# Refining a nanobody against PilZ

The target is the pilus assembly protein PilZ from Mesoaciditogaceae, or possibly one domain of it. Its binding site is built mostly from β-strands and loops, where exposed hydrophobic side chains lie among positively charged arginines.

Target sequence: MAYFFEEVDINHIKPGLPLKIEVSSTNEFSGGEFKSTVDDIQGDLLKAGMPSLKGRFVPIPIGMMARISAVDQSSVYVFYASVLSNGEENGMTVTTFKLRSTIRRVQRRRFLRFEFIMNGTLKVAGTDQVYDFMTKDISAGGLRILMKANVDPGQIVLVTLDIDENLKLHDQQSQIVRKNDVESSELSEYGLTFLNMTSSFEDRMTRFVFKLELKSRGGKDD

Starting nanobody sequence: QVQLQESGGGLVQAGGSLRLSCAASGTIDSIDKMGWYRQAPGKEREFVATITRFGFIDYADSVKGRFTISRDNAKNTVYLQMNSLKPEDTAVYYCAVTDDVIDITIYWGQGTQVTVSS

Here is the predicted structure of the unmutated complex.
Amino acid sequence: MAYFFEEVDINHIKPGLPLKIEVSSTNEFSGGEFKSTVDDIQGDLLKAGMPSLKGRFVPIPIGMMARISAVDQSSVYVFYASVLSNGEENGMTVTTFKLRSTIRRVQRRRFLRFEFIMNGTLKVAGTDQVYDFMTKDISAGGLRILMKANVDPGQIVLVTLDIDENLKLHDQQSQIVRKNDVESSELSEYGLTFLNMTSSFEDRMTRFVFKLELKSRGGKDD
Amino acid sequence: QVQLQESGGGLVQAGGSLRLSCAASGTIDSIDKMGWYRQAPGKEREFVATITRFGFIDYADSVKGRFTISRDNAKNTVYLQMNSLKPEDTAVYYCAVTDDVIDITIYWGQGTQVTVSS
């Protein structure tokens, strides 16, 4: 299976990066998605400003596990860490997290989606089943498509699609990761992600998505 | 290389309970999640539940309150406690290892049959 993300050490998480901190609800604590910023890294400890929700600081209970995303200009870093302490340092409220997982780095543009309307074909791997689809959007790592098909999440498919003059897919191995029925339609919406991406393919996809991003910003979209 | 082996399926009457187990051989990345999908005859495979090594859990709406997923990290094993079973729960249940970031299923088990009689 081709590699489309990588493991990195905690030193890739630089001070100043914005954080999203997801904590599950318990009987004693209402979870949610909190915001913070990296203050410092010391070994496997992440010091952050005390997490906030809707502008209010919230001391997450010691021992609770958090799923943390850190974002820089090019990447999203995802990892799990537990709350070690909440306190005040030099007049500032600080939460210290202890790293509990590997850190997964994914190129930021693999998550960002841009409107992209194109016709293509999809073959279910190991079968003669072929379907026509139309794209709805694209990211550096995948597509959202509409098609009349009976394909399941988890299945491997081969995608043929001319994305750009210099970026043409022929039997690109991909995996179906979501399926949603479209109300009042025989079509279903599918999310898929590309597999076995070479460095050259990843670079071309990233450049294409960057071009779409610039086009969106020039139209005064955020 | 990871291999997933399901067990605990069988025949049970409506309202009954079953407990599925899935043992993984080999090394699973600490950030990846394990879980269950199911496929009834003539229907699409659907998500049932997932759990990370760190206790983050997600359920399909159709099973919330009736099914409980749990994980024994030392045994690299995930469990699905299925209570208040309905005939609609009849399916082959597949264990899976899924990337937590982009939701790609990396490994599938062979499946175990669950049949709920009315």
């Amino acid at each position: 299976m081709a590699y489309f993300f990588e493991e990195v050490d905690i030193n890739h998480i630089k001070p100043g990066l914005p954080l999203k901190i997801e904590v599950s609800s318990t009987n004693e604590f209402s979870g949610g998605e909190f915001k913070s910023t990296v203050d410092d890294i010391q070994g496997d400890l992440l010091k952050a400003g005390m997490p906030s929700l809707k502008g209010r600081f919230v001391p997450i209970p010691i021992g609770m596990m958090a799923r943390i995303s850190a974002v820089d200009q090019s990447s999203v870093y995802v990892f799990y860490a537990s709350v070690l302490s909440n306190g005040e340092e030099n007049g500032m409220t600080v939460t210290t997290f202890k790293l509990r997982s590997t850190i997964r780095r994914v190129q930021r543009r693999r998550f960002l989606r841009f409107e992209f309307i194109m016709n293509g074909t999809l073959k279910v791997a190991g079968t003669d089943q072929v379907y026509d689809f139309m794209t709805k959007d694209i990211s550096a790592g995948g597509l959202r498509i509409l098609m009349k098909a009976n394909v399941d999440p988890g299945q491997i498919v081969l995608v043929t699609l001319d994305i750009d003059e210099n970026l043409k897919l022929h039997d690109q191995q991909s995996q179906i990761v979501r399926k949603n029925d479209v109300e009042s339609s025989e079509l279903s919406e599918y999310g898929l992600t590309f597999l076995n991406m070479t460095s050259s393919f990843e670079d071309r996809m990233t450049r294409f998505v960057f071009k779409l991003e610039l086009k969106s910003r020039g139209g005064k979209d955020d | 290389q990871v291999q997933l082996q399901e067990s605990g399926g069988g025949l049970v009457q409506a309202g009954g309970s079953l407990r599925l187990s899935c043992a993984a051989s080999g090394t699973i990345d600490s950030i990846d999640k394990m879980g269950w999908y199911r496929q009834a005859p003539g229907k699409e495979r659907e998500f049932v539940a997932t759990i990370t090594r760190f206790g983050f859990i997600d359920y399909a709406d159709s099973v919330k309150g009736r099914f409980t997923i749990s994980r024994d990290n030392a045994k690299n094993t995930v469990y699905l406690q299925m209570n208040s079973l309905k005939p609609e729960d009849t399916a082959v249940y597949y264990c899976a290892v899924t990337d937590d970031v982009i939701d790609i299923t990396i490994y599938w088990g062979q499946g175990t049959q669950v049949t709920v009689s009315s």

Every structure and binding effect described here is computed, not measured. Numbering runs sequentially along each chain and follows no antibody scheme.

The starting nanobody uses all three of its binding loops (CDRs). Its Ile31, Phe54 and Phe56 gather around target Tyr80, while its aspartates pair with target Arg67 and Arg104. Each step applies several swaps at once to the incumbent, the best design so far, so the outcome belongs to the whole set.

## Step 1: Ile31 to Met, Thr98 to Ile

Checked in silico, Ile31 to Met with Thr98 to Ile looks like an upgrade. In CDR1, Ile31 rests against target Val78, Tyr80 and Arg104. Met31 keeps these neighbors and adds target Phe79, plausibly because its longer, flexible chain reaches further.

Binder position 98, in CDR3, has no lasting contact before or after, and binder Asp29 loses a hydrogen bond to target Thr102. Both swaps carry forward.

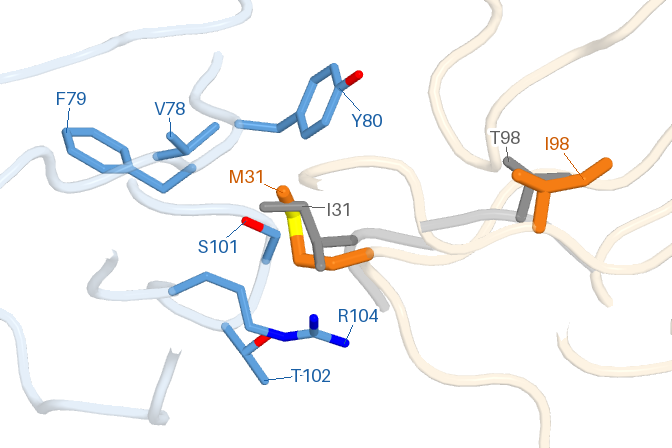
Ile31 to Met and Thr98 to Ile, with old side chains gray, new ones orange, and target residues including Val78, Phe79 and Tyr80 blue. Throughout, dashed lines are the polar contacts of just the one model drawn; the text counts only contacts that most of the models share.

## Step 2: Thr52 to Met, Phe56 to Arg, Ile102 to Tyr

Once these swaps are made, the predicted interaction is severely undermined. In the incumbent's CDR2, Thr52 only grazes target Tyr80, but Phe56 covers a broad patch formed by target Glu22, Val23, Met65, Ala66, Arg67 and Tyr80. Ile102, in CDR3, lies against target Tyr3 and Phe5.

The variant cannot be placed reliably, so its contacts are unknown. Trading a flat ring for a positive charge beside target Arg67 is one likely cost. The incumbent stays.

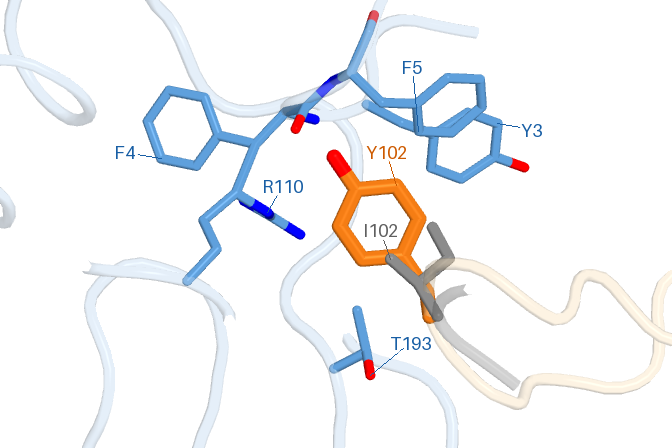
Ile102 to Tyr near target Tyr3, Phe5 and Arg110, with the variant overlaid on the incumbent's pose.

## Step 3: Phe54 to Arg, Phe56 to Met

Computed against the incumbent, this CDR2 pair is strongly negative for binding. Binder Phe54 normally nestles among target Met65, Tyr80, Arg100 and Ser101. An arginine there may be repelled by target Arg100, while Met56 stays hydrophobic but lacks a ring's broad face. No dependable pose emerges, and both swaps are dropped.

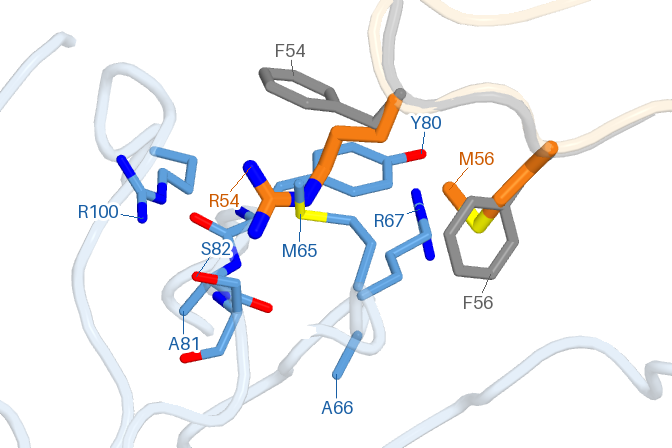
Phe54 to Arg and Phe56 to Met, overlaid on the incumbent's pose near target Met65, Arg67, Tyr80 and Arg100.

## Step 4: Asp29 to Asn, Val101 to Leu, Asp103 to Tyr

Predicted affinity for this set is badly compromised. The incumbent's Asp29 (CDR1) and Asp103 (CDR3) form salt bridges with target Arg104 and Arg178, respectively, while its Val101 touches target Val78, Arg104 and Phe111.

The swaps remove both negative charges and enlarge the valine. Weaker attraction or crowding could explain why the model finds no settled arrangement. The incumbent holds.

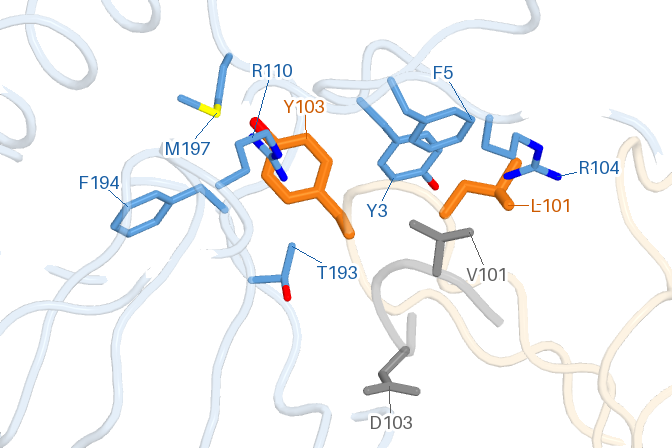
Val101 to Leu and Asp103 to Tyr, superimposed on the incumbent's pose near target Tyr3, Arg104, Arg110 and Thr193.

## Step 5: Met31 to Ser, Phe54 to Val

Checked in silico, this pair looks like a major downgrade. Binder Met31 and Phe54 both lean on target Tyr80 and its neighbors. Serine is small and polar, and valine is much shorter than phenylalanine, so hydrophobic coverage probably shrinks in CDR1 and CDR2 together. The variant has no trustworthy pose and is discarded.

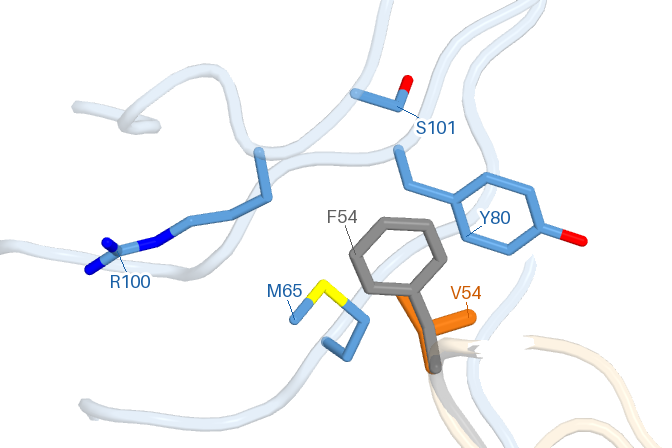
Phe54 to Val, placed on the incumbent's pose among target Met65, Tyr80, Arg100 and Ser101.

## Step 6: Met31 to Ile, Phe56 to Arg, Ile102 to Val

With these swaps made, the modelled interaction is greatly weakened. Binder position 31 reverts to its starting residue, position 102 shortens beside target Tyr3 and Phe5, and arginine again replaces the ring next to target Arg67.

No clear binding geometry results. Because the starting design docks with Ile31, suspicion falls more on Arg56, which step 2 shares, although neither step isolates it. Nothing is kept.

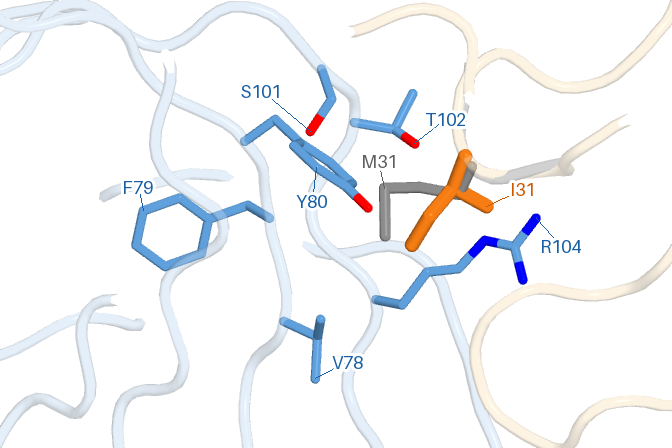
Met31 to Ile, overlaid on the incumbent's pose beside target Val78, Phe79, Tyr80 and Arg104.

## Step 7: Ser30 to Asp, Met31 to Asn, Phe54 to Trp

Computed against the incumbent, the outcome is sharply negative for binding. Binder Ser30, in CDR1, touches target Ser101 and hydrogen-bonds to the backbone and side chain of target Thr102. The variant's placement is too uncertain to show whether Asp30 does likewise.

Asn31 brings a polar amide to a largely hydrophobic spot, and Trp54 may be too bulky for the space phenylalanine fills. The incumbent remains.

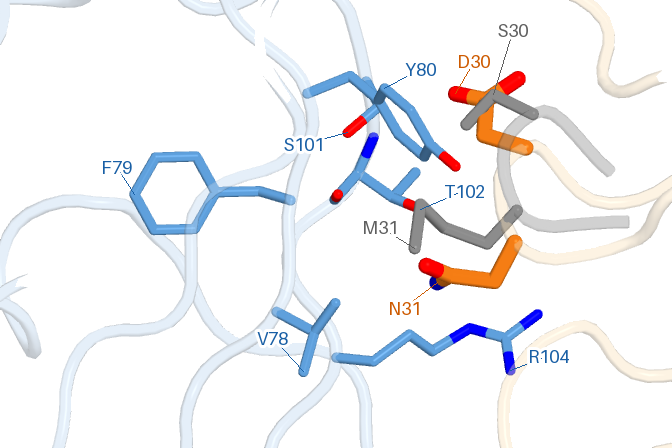
Ser30 to Asp and Met31 to Asn, superimposed on the incumbent's pose near target Val78, Tyr80, Ser101 and Thr102.

## Step 8: Ser30 to Leu, Met31 to Phe, Thr105 to Val

Expected affinity for this combination is heavily compromised. Leucine's side chain cannot reproduce the hydrogen bonding of binder Ser30 to target Thr102, and a rigid ring may not fit where Met31 meets target Val78 and Phe79. The incumbent's Thr105, in CDR3, bonds to target Gln175 through its backbone, which valine could in principle also do. No convincing pose is found, and the set is rejected.

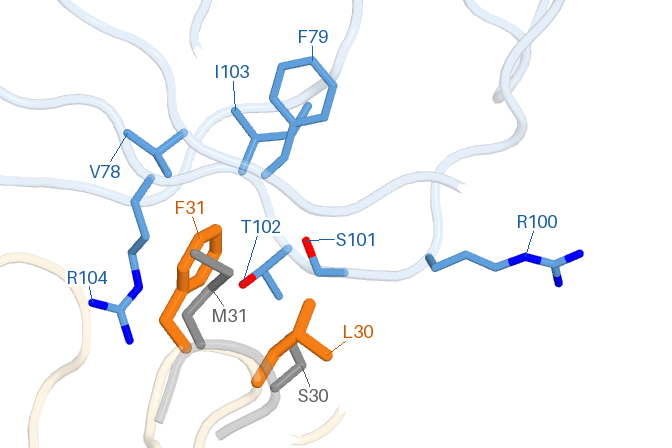
Ser30 to Leu and Met31 to Phe, placed on the incumbent's pose near target Val78, Phe79, Ser101 and Thr102.

## Step 9: Phe56 to Gly, Asp100 to Glu

In silico, this pair looks like a steep downgrade. Glycine removes the entire side chain from the patch under binder Phe56. In CDR3, Asp100 holds target Arg67 through a salt bridge and a backbone hydrogen bond, and also hydrogen-bonds to target Tyr80.

Glutamate keeps the charge, but its extra carbon may misalign that network. The variant cannot be positioned with confidence, so the incumbent stands.

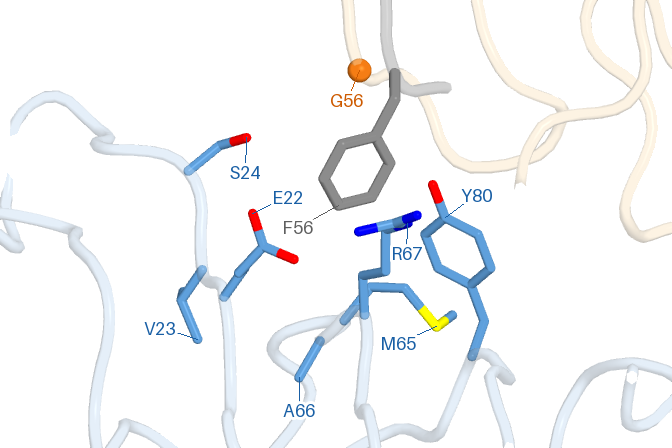
Phe56 to Gly, with target Glu22, Val23, Met65, Arg67 and Tyr80.

## Step 10: Asp32 to Val, Phe56 to Leu, Ile104 to Lys

Once these swaps are in, the predicted interaction is weakened. Binder Leu56 retains only target Tyr80 from the ring's broad patch. In CDR3, Ile104 lies on target Tyr3 and Thr193, whereas Lys104 finds no stable partner. In CDR1, Val32 loses Asp32's faint touch on target Arg104.

The nanobody shifts, and its framework residues Glu44 and Arg45 let go of target Lys179 and Asp152. Reduced hydrophobic packing is a reasonable explanation, and the swaps are dropped.

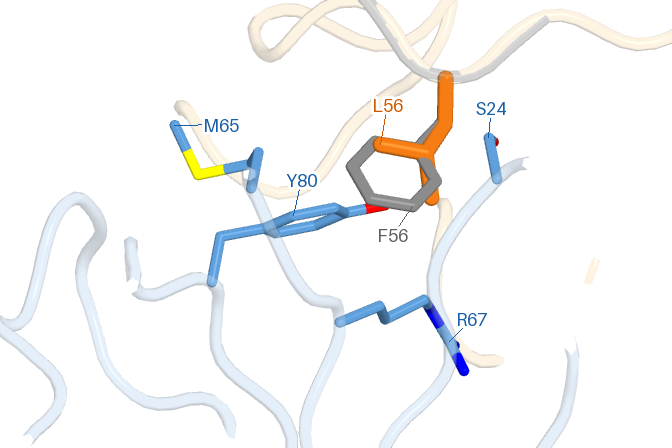
Phe56 to Leu near target Ser24, Met65, Arg67 and Tyr80, with the old binder overlaid on the new pose.

## Step 11: Ser30 to Asp, Asp32 to Ser, Thr105 to Val

Computed against the incumbent, this set is positive for binding. Binder Asp30 preserves the contact with target Ser101 and the hydrogen bonds to target Thr102, and now also presses against that threonine. Ser32 gives up only a marginal contact with target Arg104, while Val105 shows no persistent bond to target Gln175.

CDR1's negative charge may simply be better placed at position 30 than at 32. Asp30 is evidently tolerated, which points to its companions as the likelier trouble in step 7. All three swaps join the incumbent.

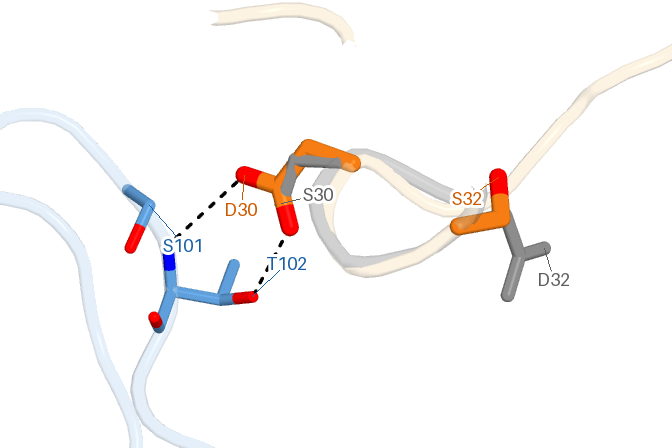
Ser30 to Asp and Asp32 to Ser with target Ser101 and Thr102, the old binder superimposed on the new pose.

## Step 12: Asp29 to Ser, Arg53 to Tyr, Ile102 to Tyr

Predicted affinity for these swaps is improved. In the current incumbent, Ile102 touches only target Phe4. Tyr102 instead spans target Tyr3, Phe5, Val106 and Arg110, where rings and an arginine are natural partners for an aromatic side chain.

Ser29 forfeits a salt bridge to target Arg104, and CDR2 position 53 has no regular contact either way. Elsewhere, binder Asp99 and the backbone of Arg45 gain hydrogen bonds to target Tyr3 and Asp152, respectively, and binder Glu44 meets target Asn150.

All three swaps are kept. Tyr102 also appears in step 2, a reminder that a losing set does not condemn each member.

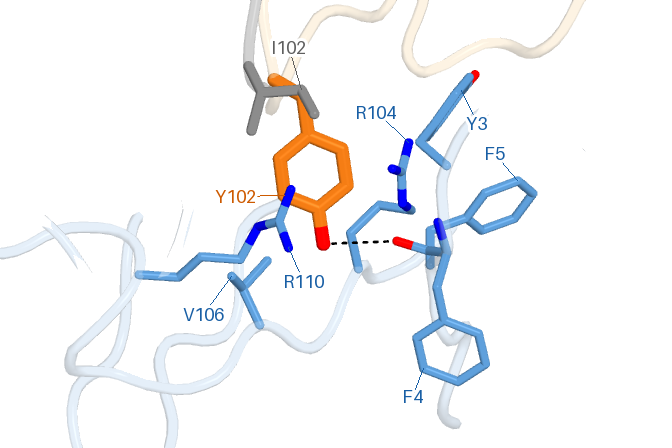
Ile102 to Tyr among target Tyr3, Phe4, Phe5, Val106 and Arg110, with the old binder overlaid on the new pose.

## Step 13: Phe54 to Pro, Phe56 to Leu, Val105 to Asp

Checked in silico, this set looks like a large downgrade. It strips both CDR2 rings from target Met65 and Tyr80, and proline may also distort the loop. The incumbent's Val105 now has a backbone hydrogen bond to target Gln175, but without a reliable pose for the variant, that bond's fate is unknown. The incumbent is unchanged.

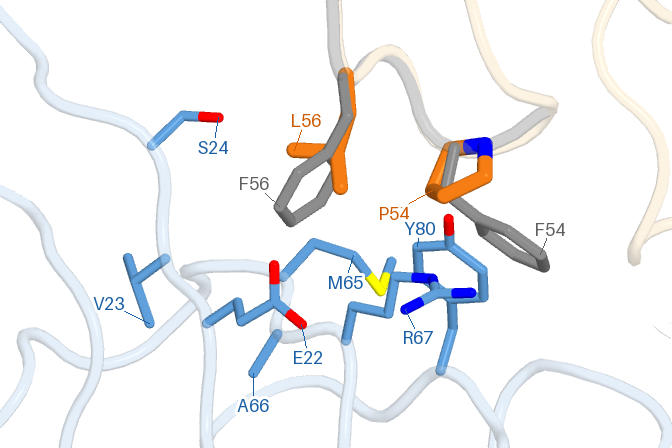
Phe54 to Pro and Phe56 to Leu, placed on the incumbent's pose near target Glu22, Met65, Arg67 and Tyr80.

## Step 14: Phe54 to Ile, Tyr102 to Phe, Ile104 to Val

After these swaps, the modelled interaction is deeply undermined. Binder Ile54 keeps target Met65 and Tyr80 but loses Arg100 and Ser101. The pose moves: Phe102 retains target Val106 but trades its other partners for Phe4, Thr206 and Phe210, while Val104 leaves target Tyr3, Thr193 and Leu195 for Arg207, Phe210 and Lys211.

Binder Glu44 and Arg45 lose contacts too. Each swap trims a side chain, and together they seem to loosen the fit. None carries forward.

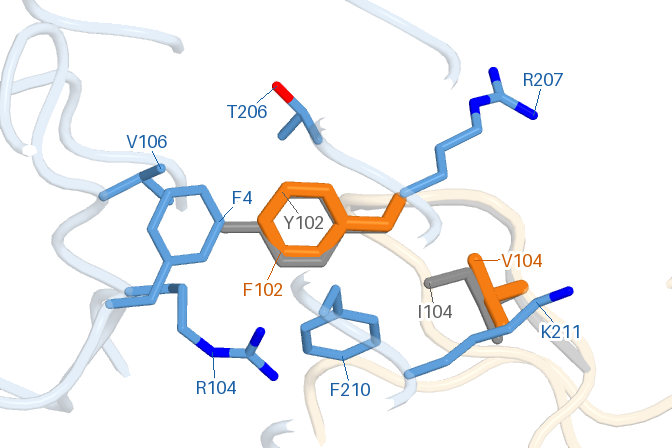
Tyr102 to Phe and Ile104 to Val near target Phe4, Val106, Arg207 and Phe210, with the old binder superimposed on the new pose.

## Step 15: Asp30 to Ile, Met31 to Ser, Ile104 to Ala

Computed against the incumbent, this set is strongly negative for binding. Binder Ile30 has no polar group to offer target Thr102. Ser31 and Ala104 probably fall short of the surfaces their predecessors cover, around target Val78 and Leu195, respectively. The variant yields no credible pose and is set aside.

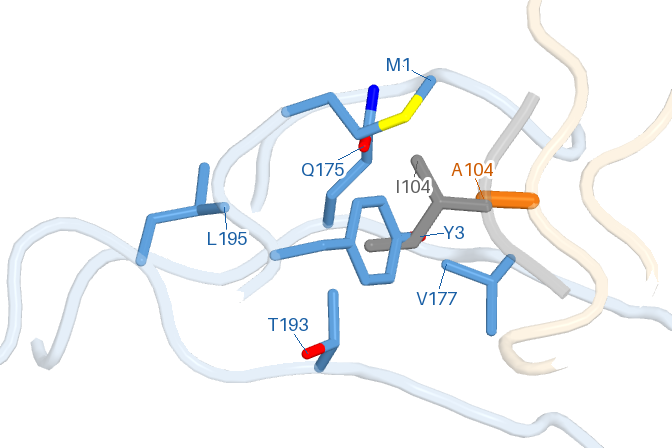
Ile104 to Ala, with target Tyr3, Gln175, Val177, Thr193 and Leu195.

## Step 16: Phe56 to Tyr, Val101 to Ala

Predicted affinity for this pair is severely compromised. Binder Tyr56 hydrogen-bonds to the backbone of target Glu22, Met65 and Arg67, but its packing narrows to target Val23 and Tyr80. Ala101 keeps target Arg104 and loses Val78. Binder Asp99 and Tyr102 both lose target Tyr3, although Asp99 picks up target Phe5.

The new hydrogen bonds apparently fail to repay the lost packing, perhaps because burying a hydroxyl costs it its bonds to water. The incumbent stays.

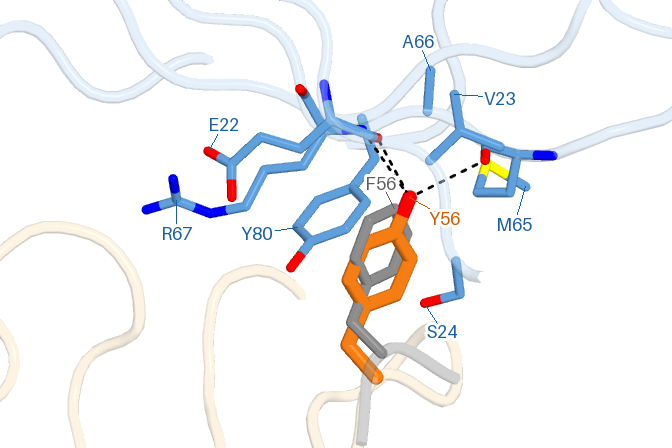
Phe56 to Tyr, with target Glu22, Val23, Met65, Arg67 and Tyr80.

## What this target wants from a binder

The best design comes from step 12 and is predicted to bind far better than the start, with a confidently modelled interface. It carries Asp29 to Ser, Ser30 to Asp, Ile31 to Met, Asp32 to Ser, Arg53 to Tyr, Thr98 to Ile, Ile102 to Tyr and Thr105 to Val.

Final sequence: QVQLQESGGGLVQAGGSLRLSCAASGTISDMSKMGWYRQAPGKEREFVATITYFGFIDYADSVKGRFTISRDNAKNTVYLQMNSLKPEDTAVYYCAVIDDVYDIVIYWGQGTQVTVSS

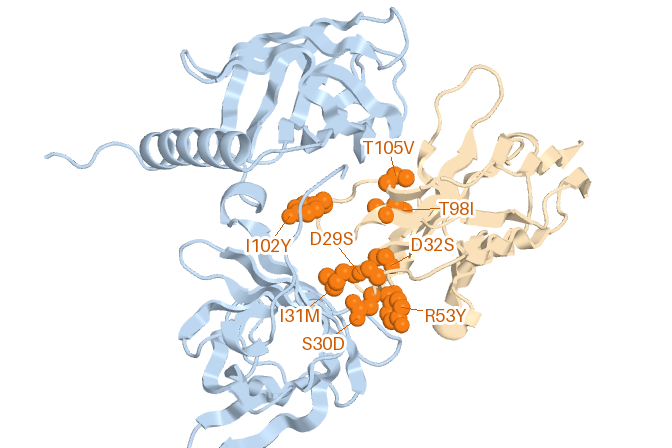
The final complex, with the target pale blue, the binder pale orange, and side chains that differ from the start as orange spheres.

No swap is tested alone, so preferences at single positions are inferences. The predictions favor a hydrophobic cluster around target Tyr80: a flexible methionine at binder position 31 and phenylalanines at 54 and 56. In CDR3, they favor Val101 against target Val78, Tyr102 against target Tyr3 and Phe5, and Ile104 reaching target Thr193 and Leu195.

Around this packing, they favor well-placed acids. Binder Asp30 hydrogen-bonds to target Thr102, while binder Asp99, Asp100 and Glu44 pair with target Arg104, Arg67 and Lys179, respectively. The starting acids at binder positions 29 and 32 appear dispensable.

The predictions argue most consistently against replacing Phe54 or Phe56, since every set that does so fares worse, even when the replacement is aromatic. They also disfavor sets that put a polar or aromatic residue at 31, put a hydrophobic one at 30, resize Val101, or shorten or charge position 104.